The nanobody covered a mixed surface of its target, a GIY-YIG nuclease family protein from Fusobacteriota: one face of a helix, neighbouring strands including the C-terminal one, and adjoining loops. All structures and binding outcomes described here were computed rather than measured.

Target sequence: MYFVYMLGCGDGSVYTGITNDVEKRMEAHRRGEGAKYTRGRGPFELFSLWETKTKSQACRVEYFIKKHTKKKKVLFYTDREYLARLIYEEKGIEIKKLS

Starting nanobody: QGQLVESGGGLVQPGGSLRLSCADAGDTSNTVLHAWYRQAPGKERELVARIVVNGSIKYADFVKGRFTISRDNAKSTLYLQMNSLKPEDTAMYYCARLSRRLTPSGGTYWGQGTRVTVSA

The two are predicted to dock like this:
Amino acid sequence: MYFVYMLGCGDGSVYTGITNDVEKRMEAHRRGEGAKYTRGRGPFELFSLWETKTKSQACRVEYFIKKHTKKKKVLFYTDREYLARLIYEEKGIEIKKLS
Amino acid sequence: QGQLVESGGGLVQPGGSLRLSCADAGDTSNTVLHAWYRQAPGKERELVARIVVNGSIKYADFVKGRFTISRDNAKSTLYLQMNSLKPEDTAMYYCARLSRRLTPSGGTYWGQGTRVTVSA
């Protein structure tokens, strides 16, 4: 089981990542040790969390999200079903929104 | 934020059972997950089990089906049922809550812990 997340940064940007351990990853981000992109951009808010069956699926979902514009990414984390429907239709990947 | 209060620890024989409770009186509107951690003397704190708000559960490999995490949302209480206890389960057990808001002062909130001792 793997997770895909979207993290709101203090500068208004949104970071997308994957993890198998949500708590450990969020603590790393809080400490400024989570990713090169997010260093110095705290405080953070976990906007959305999705579950995938495999790491490979999580990587594909992450890539799918990252290739979209900021406006489209806002829909991914604000609408409950939008990303799940879109990625199933385009790539055949099943995801479950957790939060 | 809120306070987490663990209870239910104690001294138990090998093979025995305990049920740990964690009252979480804090605002849960920003909660992502709850978890149980443990820390034995001289060791790093380690995850025992976690439950996401959607009900998804993960156990540490050492649990091997002996423990069960659950949450009663109406009572705002997290539980850990611990069966077939072994001396190596001796530790302080901590309840934790991960908030979606990650600030310099907090994002994971901890209780003070409850002691579990497994010995003959």

Numbering is sequential along each chain and follows no antibody scheme. At the start, the binder's CDR3 lay against target Met26 and Arg30 on the helix and ran along target Phe44 to Leu46. CDR1 met target Val22, Glu23 and Leu46, while CDR2 rested on target Leu98. Each mutant was built from the incumbent, the best design up to that point.

## Mutant 1: T108L

Per the model, T108L greatly enhanced recognition of the target. In CDR3, Thr108 had only grazed target Glu27, whereas leucine packed against both Glu23 and Glu27, a helical turn apart. The longer nonpolar side chain probably covered the aliphatic stems of these glutamates. This mutant became the incumbent.

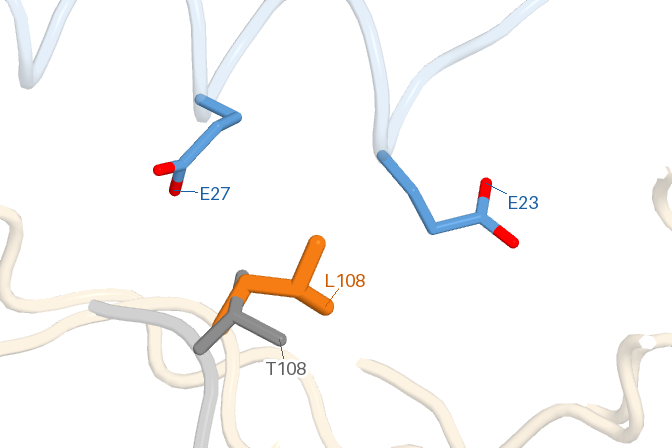
T108L beside target Glu23 and Glu27, with the old side chain gray, the new one orange and target residues blue. Dashes in these pictures mark polar contacts in a single prediction; some don't hold up in repeat predictions, and the text doesn't count them.

## Mutant 2: R100S and P104E

The predicted effect of R100S with P104E, both in CDR3, was negative. Binder Arg100 had paired backbones with target Leu46, also packing against it and hydrogen bonding to its backbone and to target Ser99. Serine kept only the backbone pairing, while Glu104 preserved proline's backbone bond to target Arg30. The lost arginine contacts were a plausible cause, though neither change was isolated. The incumbent stayed.

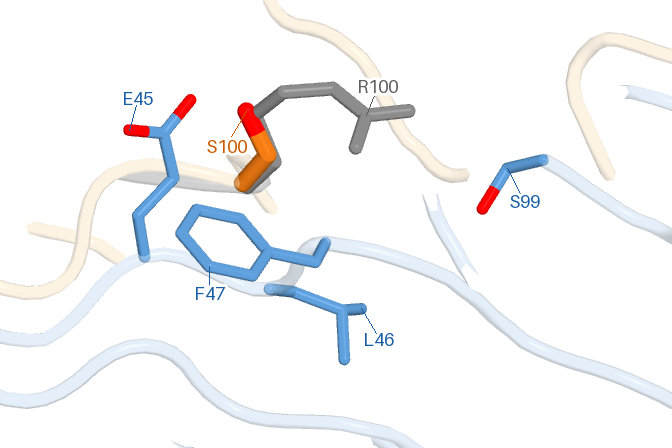
R100S with target Glu45, Leu46, Phe47 and Ser99.

## Mutant 3: R100Y and P104N

The mutant carrying R100Y and P104N was modelled as a far weaker binder than the incumbent. It could not be placed reliably, so the fate of the CDR3 bonds to target Leu46, Ser99 and Arg30 was unknown. Both changes were dropped.

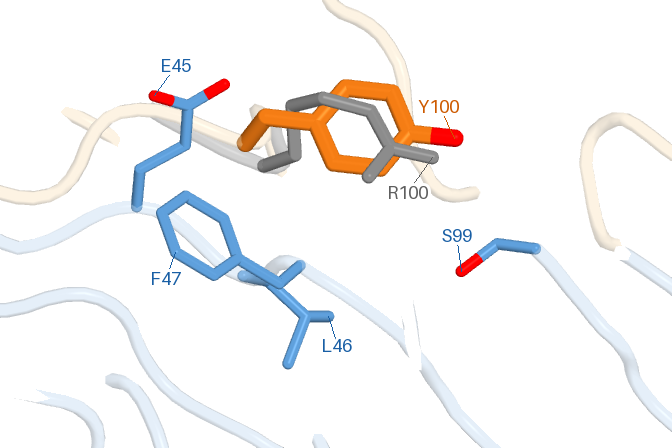
R100Y near target Glu45, Leu46, Phe47 and Ser99.

## Mutant 4: L102V

Relative to the incumbent, L102V made the nanobody a poorer predicted binder. Valine retained this CDR3 position's packing against target Met26, Arg30 and Phe44, and its backbone bond with Phe44. Elsewhere, binder Leu33 lost target Val22, and binder Thr103 lost its backbone bond to Arg30. The shorter, beta-branched side chain may have changed how the loop sat. Leucine was kept.

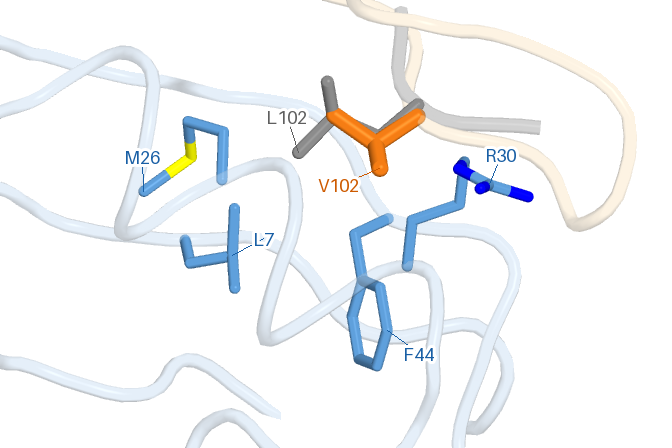
L102V among target Leu7, Met26, Arg30 and Phe44.

## Mutant 5: L33Y and G107Y

The L33Y and G107Y mutant, set against the incumbent, was computed to bind much more weakly. Leu33 in CDR1 had packed against target Val22 and Glu23, and Gly107 in CDR3 had brushed target Arg30. Two added rings may have crowded the helix, but no dependable complex emerged to show this. Neither was adopted.

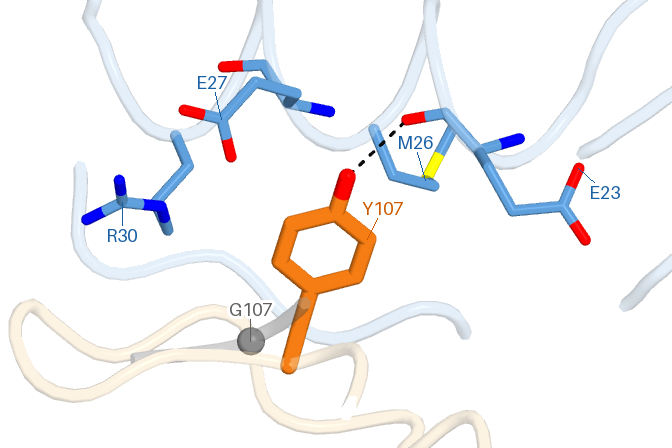
G107Y beside target Glu23, Met26, Glu27 and Arg30.

## Mutant 6: L102D and L108M

Built from the incumbent, the mutant with L102D and L108M was by far the weaker predicted binder. Its placement was uncertain. Aspartate would have put a charge where binder Leu102 met nonpolar target Met26 and Phe44, a likely penalty. That could not be separated from replacing binder Leu108 over target Glu23 and Glu27. Both leucines stayed.

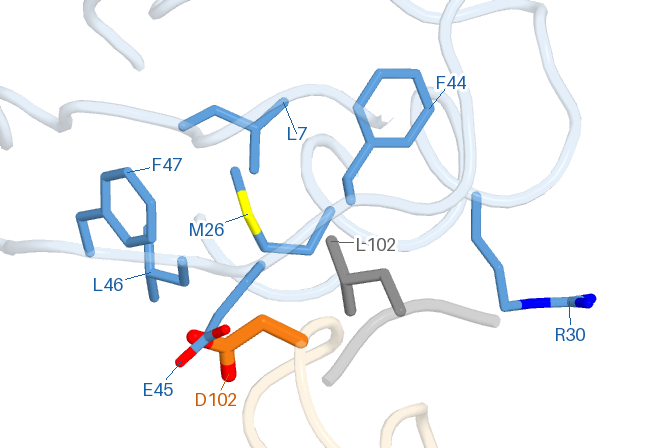
L102D laid onto the earlier design's pose, with target residues including Met26, Arg30 and Phe44.

## Mutant 7: R100F

Per the model, R100F severely impaired recognition of the target. No trustworthy binding geometry resulted. Phenylalanine lacks arginine's flexible reach and side-chain hydrogen-bond donors, so it presumably could not reproduce the polar contacts with target Leu46 and Ser99. The incumbent was unchanged.

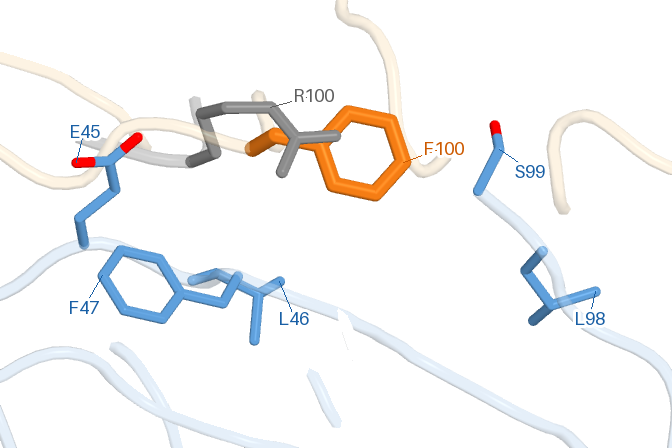
R100F with target Glu45, Leu46, Phe47, Leu98 and Ser99.

## Mutant 8: N54G and R100L

The computed effect of N54G with R100L on binding was strongly negative. Glycine removed a CDR2 side chain that had rested on target Leu98, and leucine removed the polar tip of binder Arg100 near target Leu46 and Ser99. The complex was too uncertain to read new contacts from, and the pair was discarded.

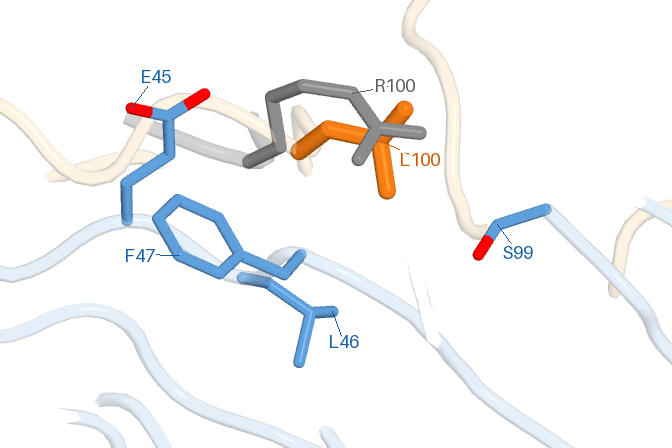
R100L near target Glu45, Leu46, Phe47 and Ser99.

## Mutant 9: N54L and L98I

The mutant with N54L and L98I was predicted to bind far more weakly than the incumbent. Binder Asn54 had touched target Leu98, while the binder's own Leu98, in CDR3, had packed against target Met26. Without a reliable arrangement for the mutant, the contacts could not explain the loss. Neither change was kept.

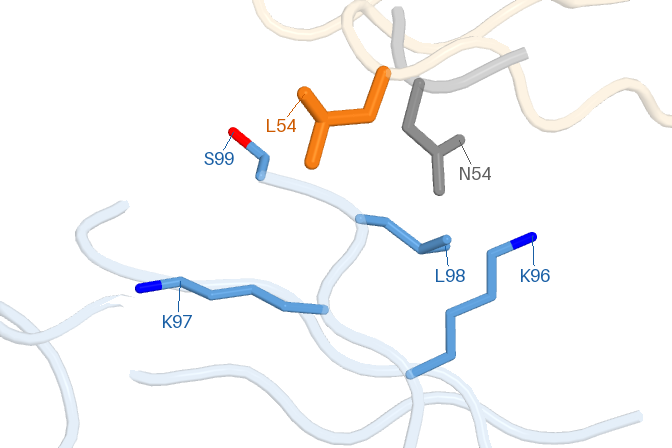
N54L alongside target Lys96, Lys97, Leu98 and Ser99.

## Mutant 10: S56D and T103A

Relative to the incumbent, S56D with T103A gave a poorer modelled binder. In CDR2, Ser56 had made only glancing contacts. Aspartate formed a salt bridge with target Lys96 and packed against target Leu98, but also approached the like charge of target Glu51. In CDR3, Ala103 lost threonine's backbone bond to target Arg30. Binder Leu33 also left target Val22, and framework Tyr37 lost its hydrogen bond to target Glu23. These costs apparently outweighed the salt bridge, and the incumbent stood.

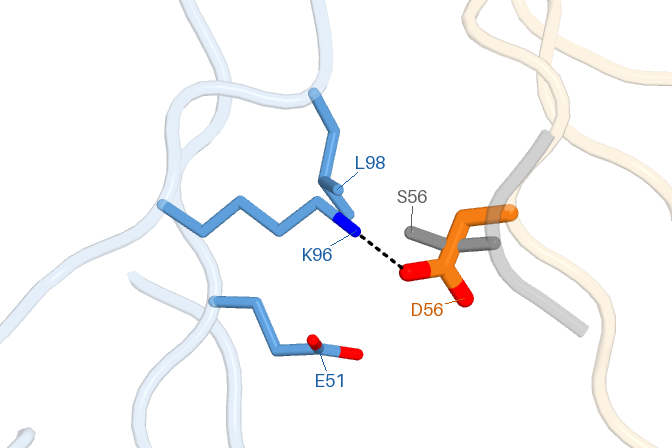
S56D among target Glu51, Lys96 and Leu98.

## Mutant 11: N54S and R101I

The N54S and R101I mutant, set against the incumbent, was predicted to be a roughly equivalent binder. Serine kept asparagine's packing against target Leu98. Arg101 in CDR3, salt-bridged to target Glu45 in the starting design, only skimmed Phe44 and Glu45 in the incumbent; isoleucine packed against Glu45. The changes may have been individually mild or may have cancelled. The mutant was not taken forward.

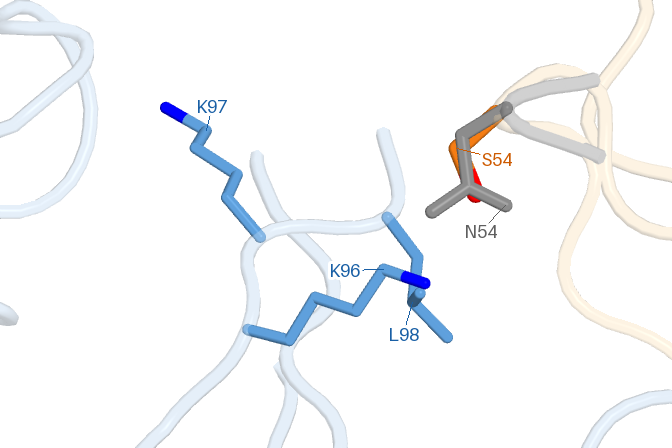
N54S beside target Lys96, Lys97 and Leu98.

## Mutant 12: L108F

Made from the incumbent, L108F was the weaker binder in the model. The ring kept leucine's contact with target Glu23 but lost Glu27. Binder Arg50 gained a salt bridge to target Glu51 and binder Arg100 met target Glu45, yet binder Leu33 left target Val22 and binder Tyr37 lost its bond to Glu23. The rigid ring seemed to fit the helix less well, and leucine remained.

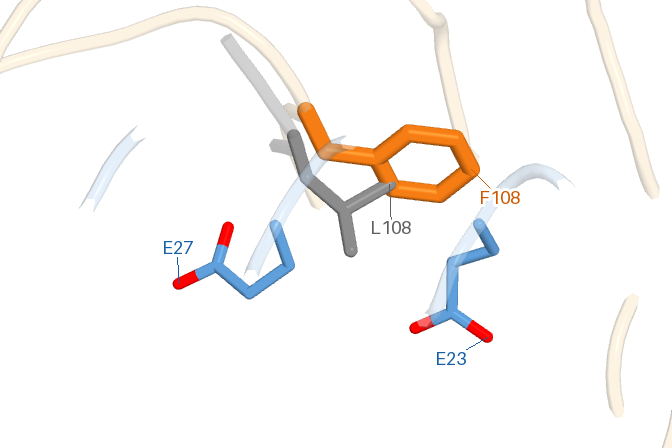
L108F against target Glu23 and Glu27.

## Mutant 13: R100Y

Per the model, R100Y alone sharply impaired recognition of the target. As with phenylalanine, no credible complex was obtained, consistent with a need for arginine's bonds to target Leu46 and Ser99. Tyrosine was thus sufficient for a large predicted loss without the P104N of mutant 3. Arginine was retained.

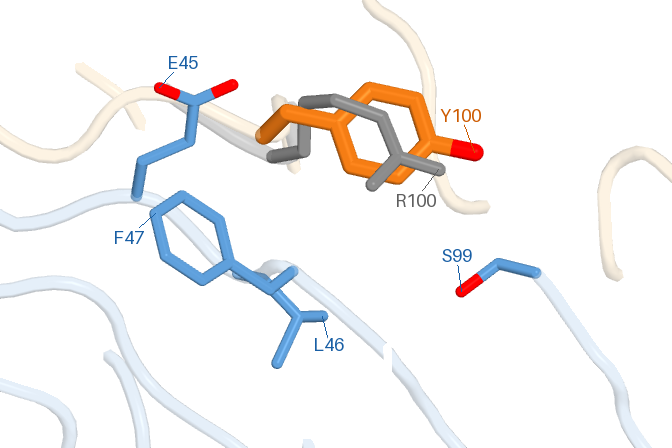
R100Y with target Glu45, Leu46, Phe47 and Ser99.

## Mutant 14: L33Y

The predicted effect of L33Y alone on binding was strongly negative. Tyrosine kept leucine's packing against target Val22 and Glu23 and added a hydrogen bond to Glu23. However, binder Asn54 came away from target Leu98, and binder Thr103 lost its backbone bond to target Arg30. A ring in CDR1 may have displaced the other loops. The change was rejected.

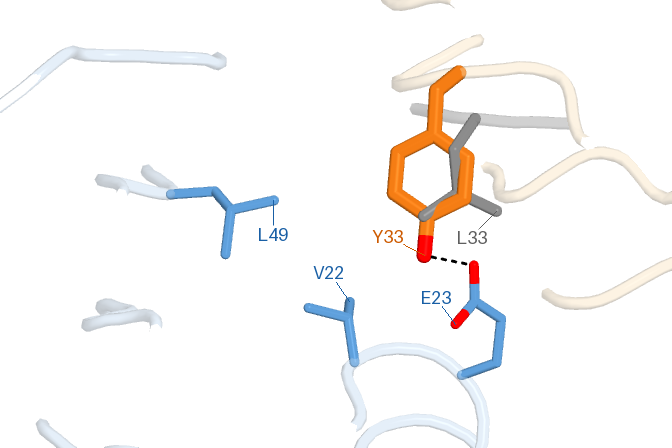
L33Y near target Val22, Glu23 and Leu49.

## Mutant 15: L33H

The L33H mutant was computed to be a much weaker binder than the incumbent. Histidine likewise kept the packing and hydrogen bonded to target Glu23. Binder Arg100 gained contact with target Glu45, but binder Asn54 again lost target Leu98. With either ring, the new bond apparently failed to repay a poorer overall fit. Leu33 stayed.

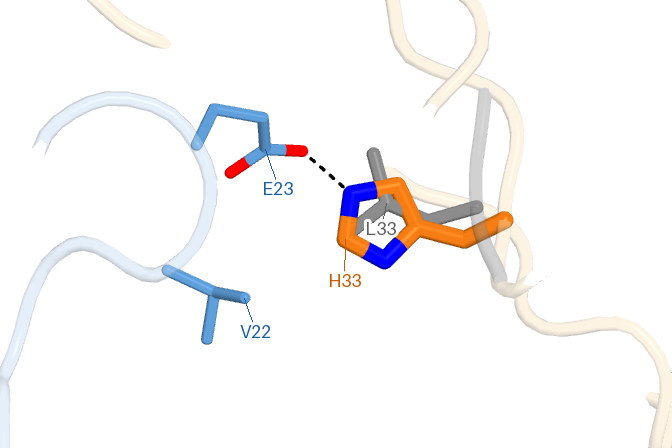
L33H beside target Val22 and Glu23.

## Mutant 16: K58N and R101I

Relative to the incumbent, K58N with R101I made a better predicted binder. In CDR2, Lys58 had scarcely reached target Asn20, whereas asparagine packed against target Met1. Binder Ile101 again replaced a marginal contact with packing against target Glu45. Binder Tyr37 gained a hydrogen bond to target Asp21, although binder Leu33 lost target Val22. The contrast with mutant 11 hinted at a role for K58N, but N54S there clouded the comparison. Both changes entered the new incumbent.

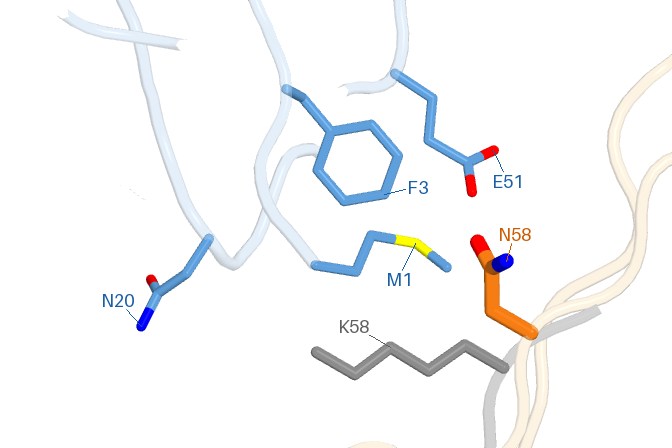
K58N with target Met1, Phe3, Asn20 and Glu51.

## Mutant 17: V52F

The V52F mutant, set against the new incumbent, was a stronger binder by prediction. Val52 in CDR2 had reached only target Leu98; phenylalanine spanned target Phe3, Leu49 and Leu98, probably burying more of this hydrophobic patch. Binder Val53 and Arg100 gained packing against target Ser99 and Glu45, respectively. Binder Tyr37 lost its bond to target Asp21, and binder Leu108 left target Glu27. V52F was carried forward.

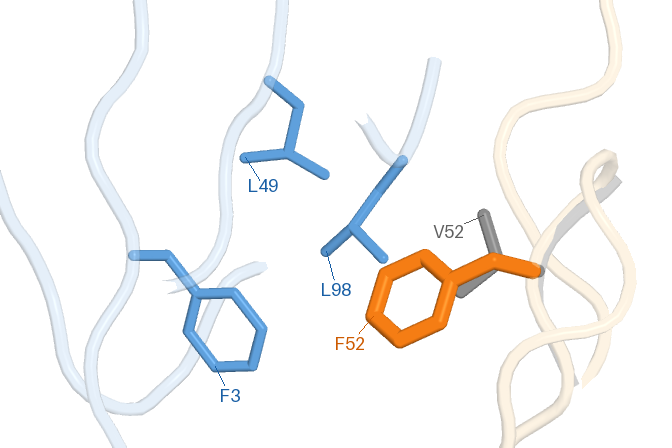
V52F among target Phe3, Leu49 and Leu98.

## Mutant 18: L33Y

Built on the incumbent that now carried Phe52, L33Y was the weaker predicted binder. Leucine had touched only target Glu23; tyrosine added a hydrogen bond to it and reached Val22, while binder Asn58 bonded to target Glu51. In CDR2, however, Arg50 lost a salt bridge to target Asp21, and Phe52 and Val53 parted from target Phe3 and Ser99, respectively. Local gains again seemed to come at CDR2's expense, and leucine was kept.

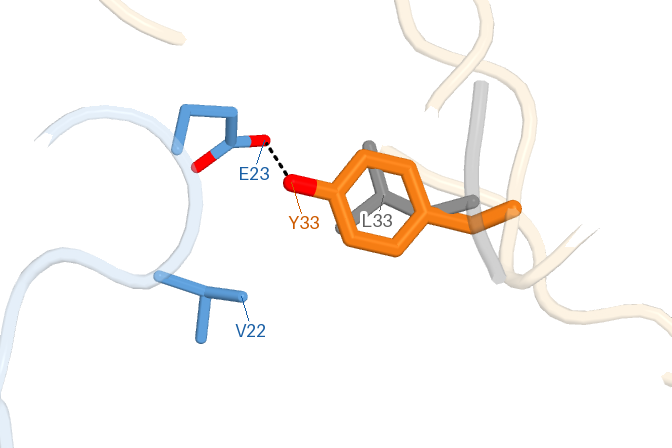
L33Y against target Val22 and Glu23.

## Mutant 19: R100Y

Per the model, R100Y impaired recognition of the target in this background too. Here the complex could be read: tyrosine kept the backbone pairing and packing with target Leu46, but lost arginine's additional bond to that backbone, its bond to Ser99 and its packing against Glu45. Binder Leu108 regained target Glu27, apparently without compensating. The incumbent held.

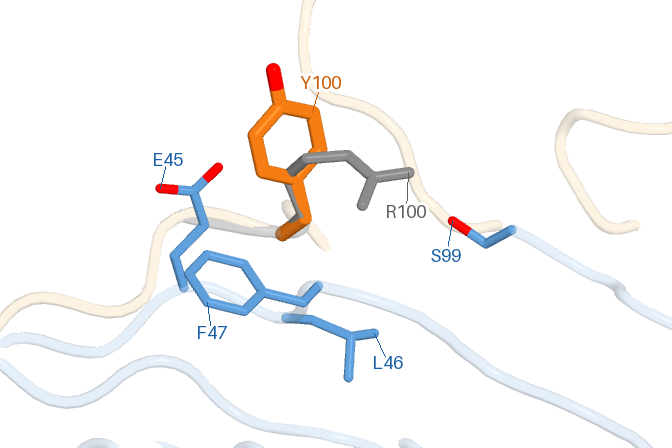
R100Y beside target Glu45, Leu46, Phe47 and Ser99.

## The resulting design

The best design was mutant 17, carrying V52F, K58N, R101I and T108L. It was predicted to bind far better than the start, with a confidently modelled interface.

Final sequence: QGQLVESGGGLVQPGGSLRLSCADAGDTSNTVLHAWYRQAPGKERELVARIFVNGSINYADFVKGRFTISRDNAKSTLYLQMNSLKPEDTAMYYCARLSRILTPSGGLYWGQGTRVTVSA

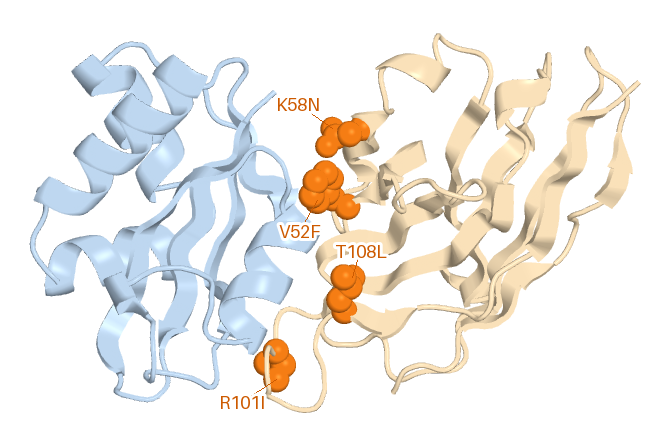
The whole final complex, with the target pale blue, the binder pale orange and side chains that differ from the start as orange spheres.

## What this target wanted from a binder

Along the target helix, the predictions favored leucines: binder Leu108 and Leu33 over target Glu23, and binder Leu102 against target Met26, Arg30 and Phe44. Shape appeared to matter, since leucine outranked threonine and phenylalanine at 108, valine at 102, and tyrosine and histidine at 33. An aromatic ring was favored at binder position 52, facing the hydrophobic patch of target Phe3, Leu49 and Leu98.

CDR3 paired backbones with target Phe44 and Leu46, and arginine was preferred at binder position 100, where it supplied further hydrogen bonds to Leu46 and Ser99. Binder Asn58 and Ile101 were supported only as a pair.

The predictions argued against rings at binder positions 33, 100 and 108 and against shortening Leu102. Less certainly, because the evidence came from double mutants, they disfavored acidic residues at 102 and at 56, next to target Glu51. They favored added nonpolar coverage over a new hydrogen bond or salt bridge that came with lost contacts in the other loops.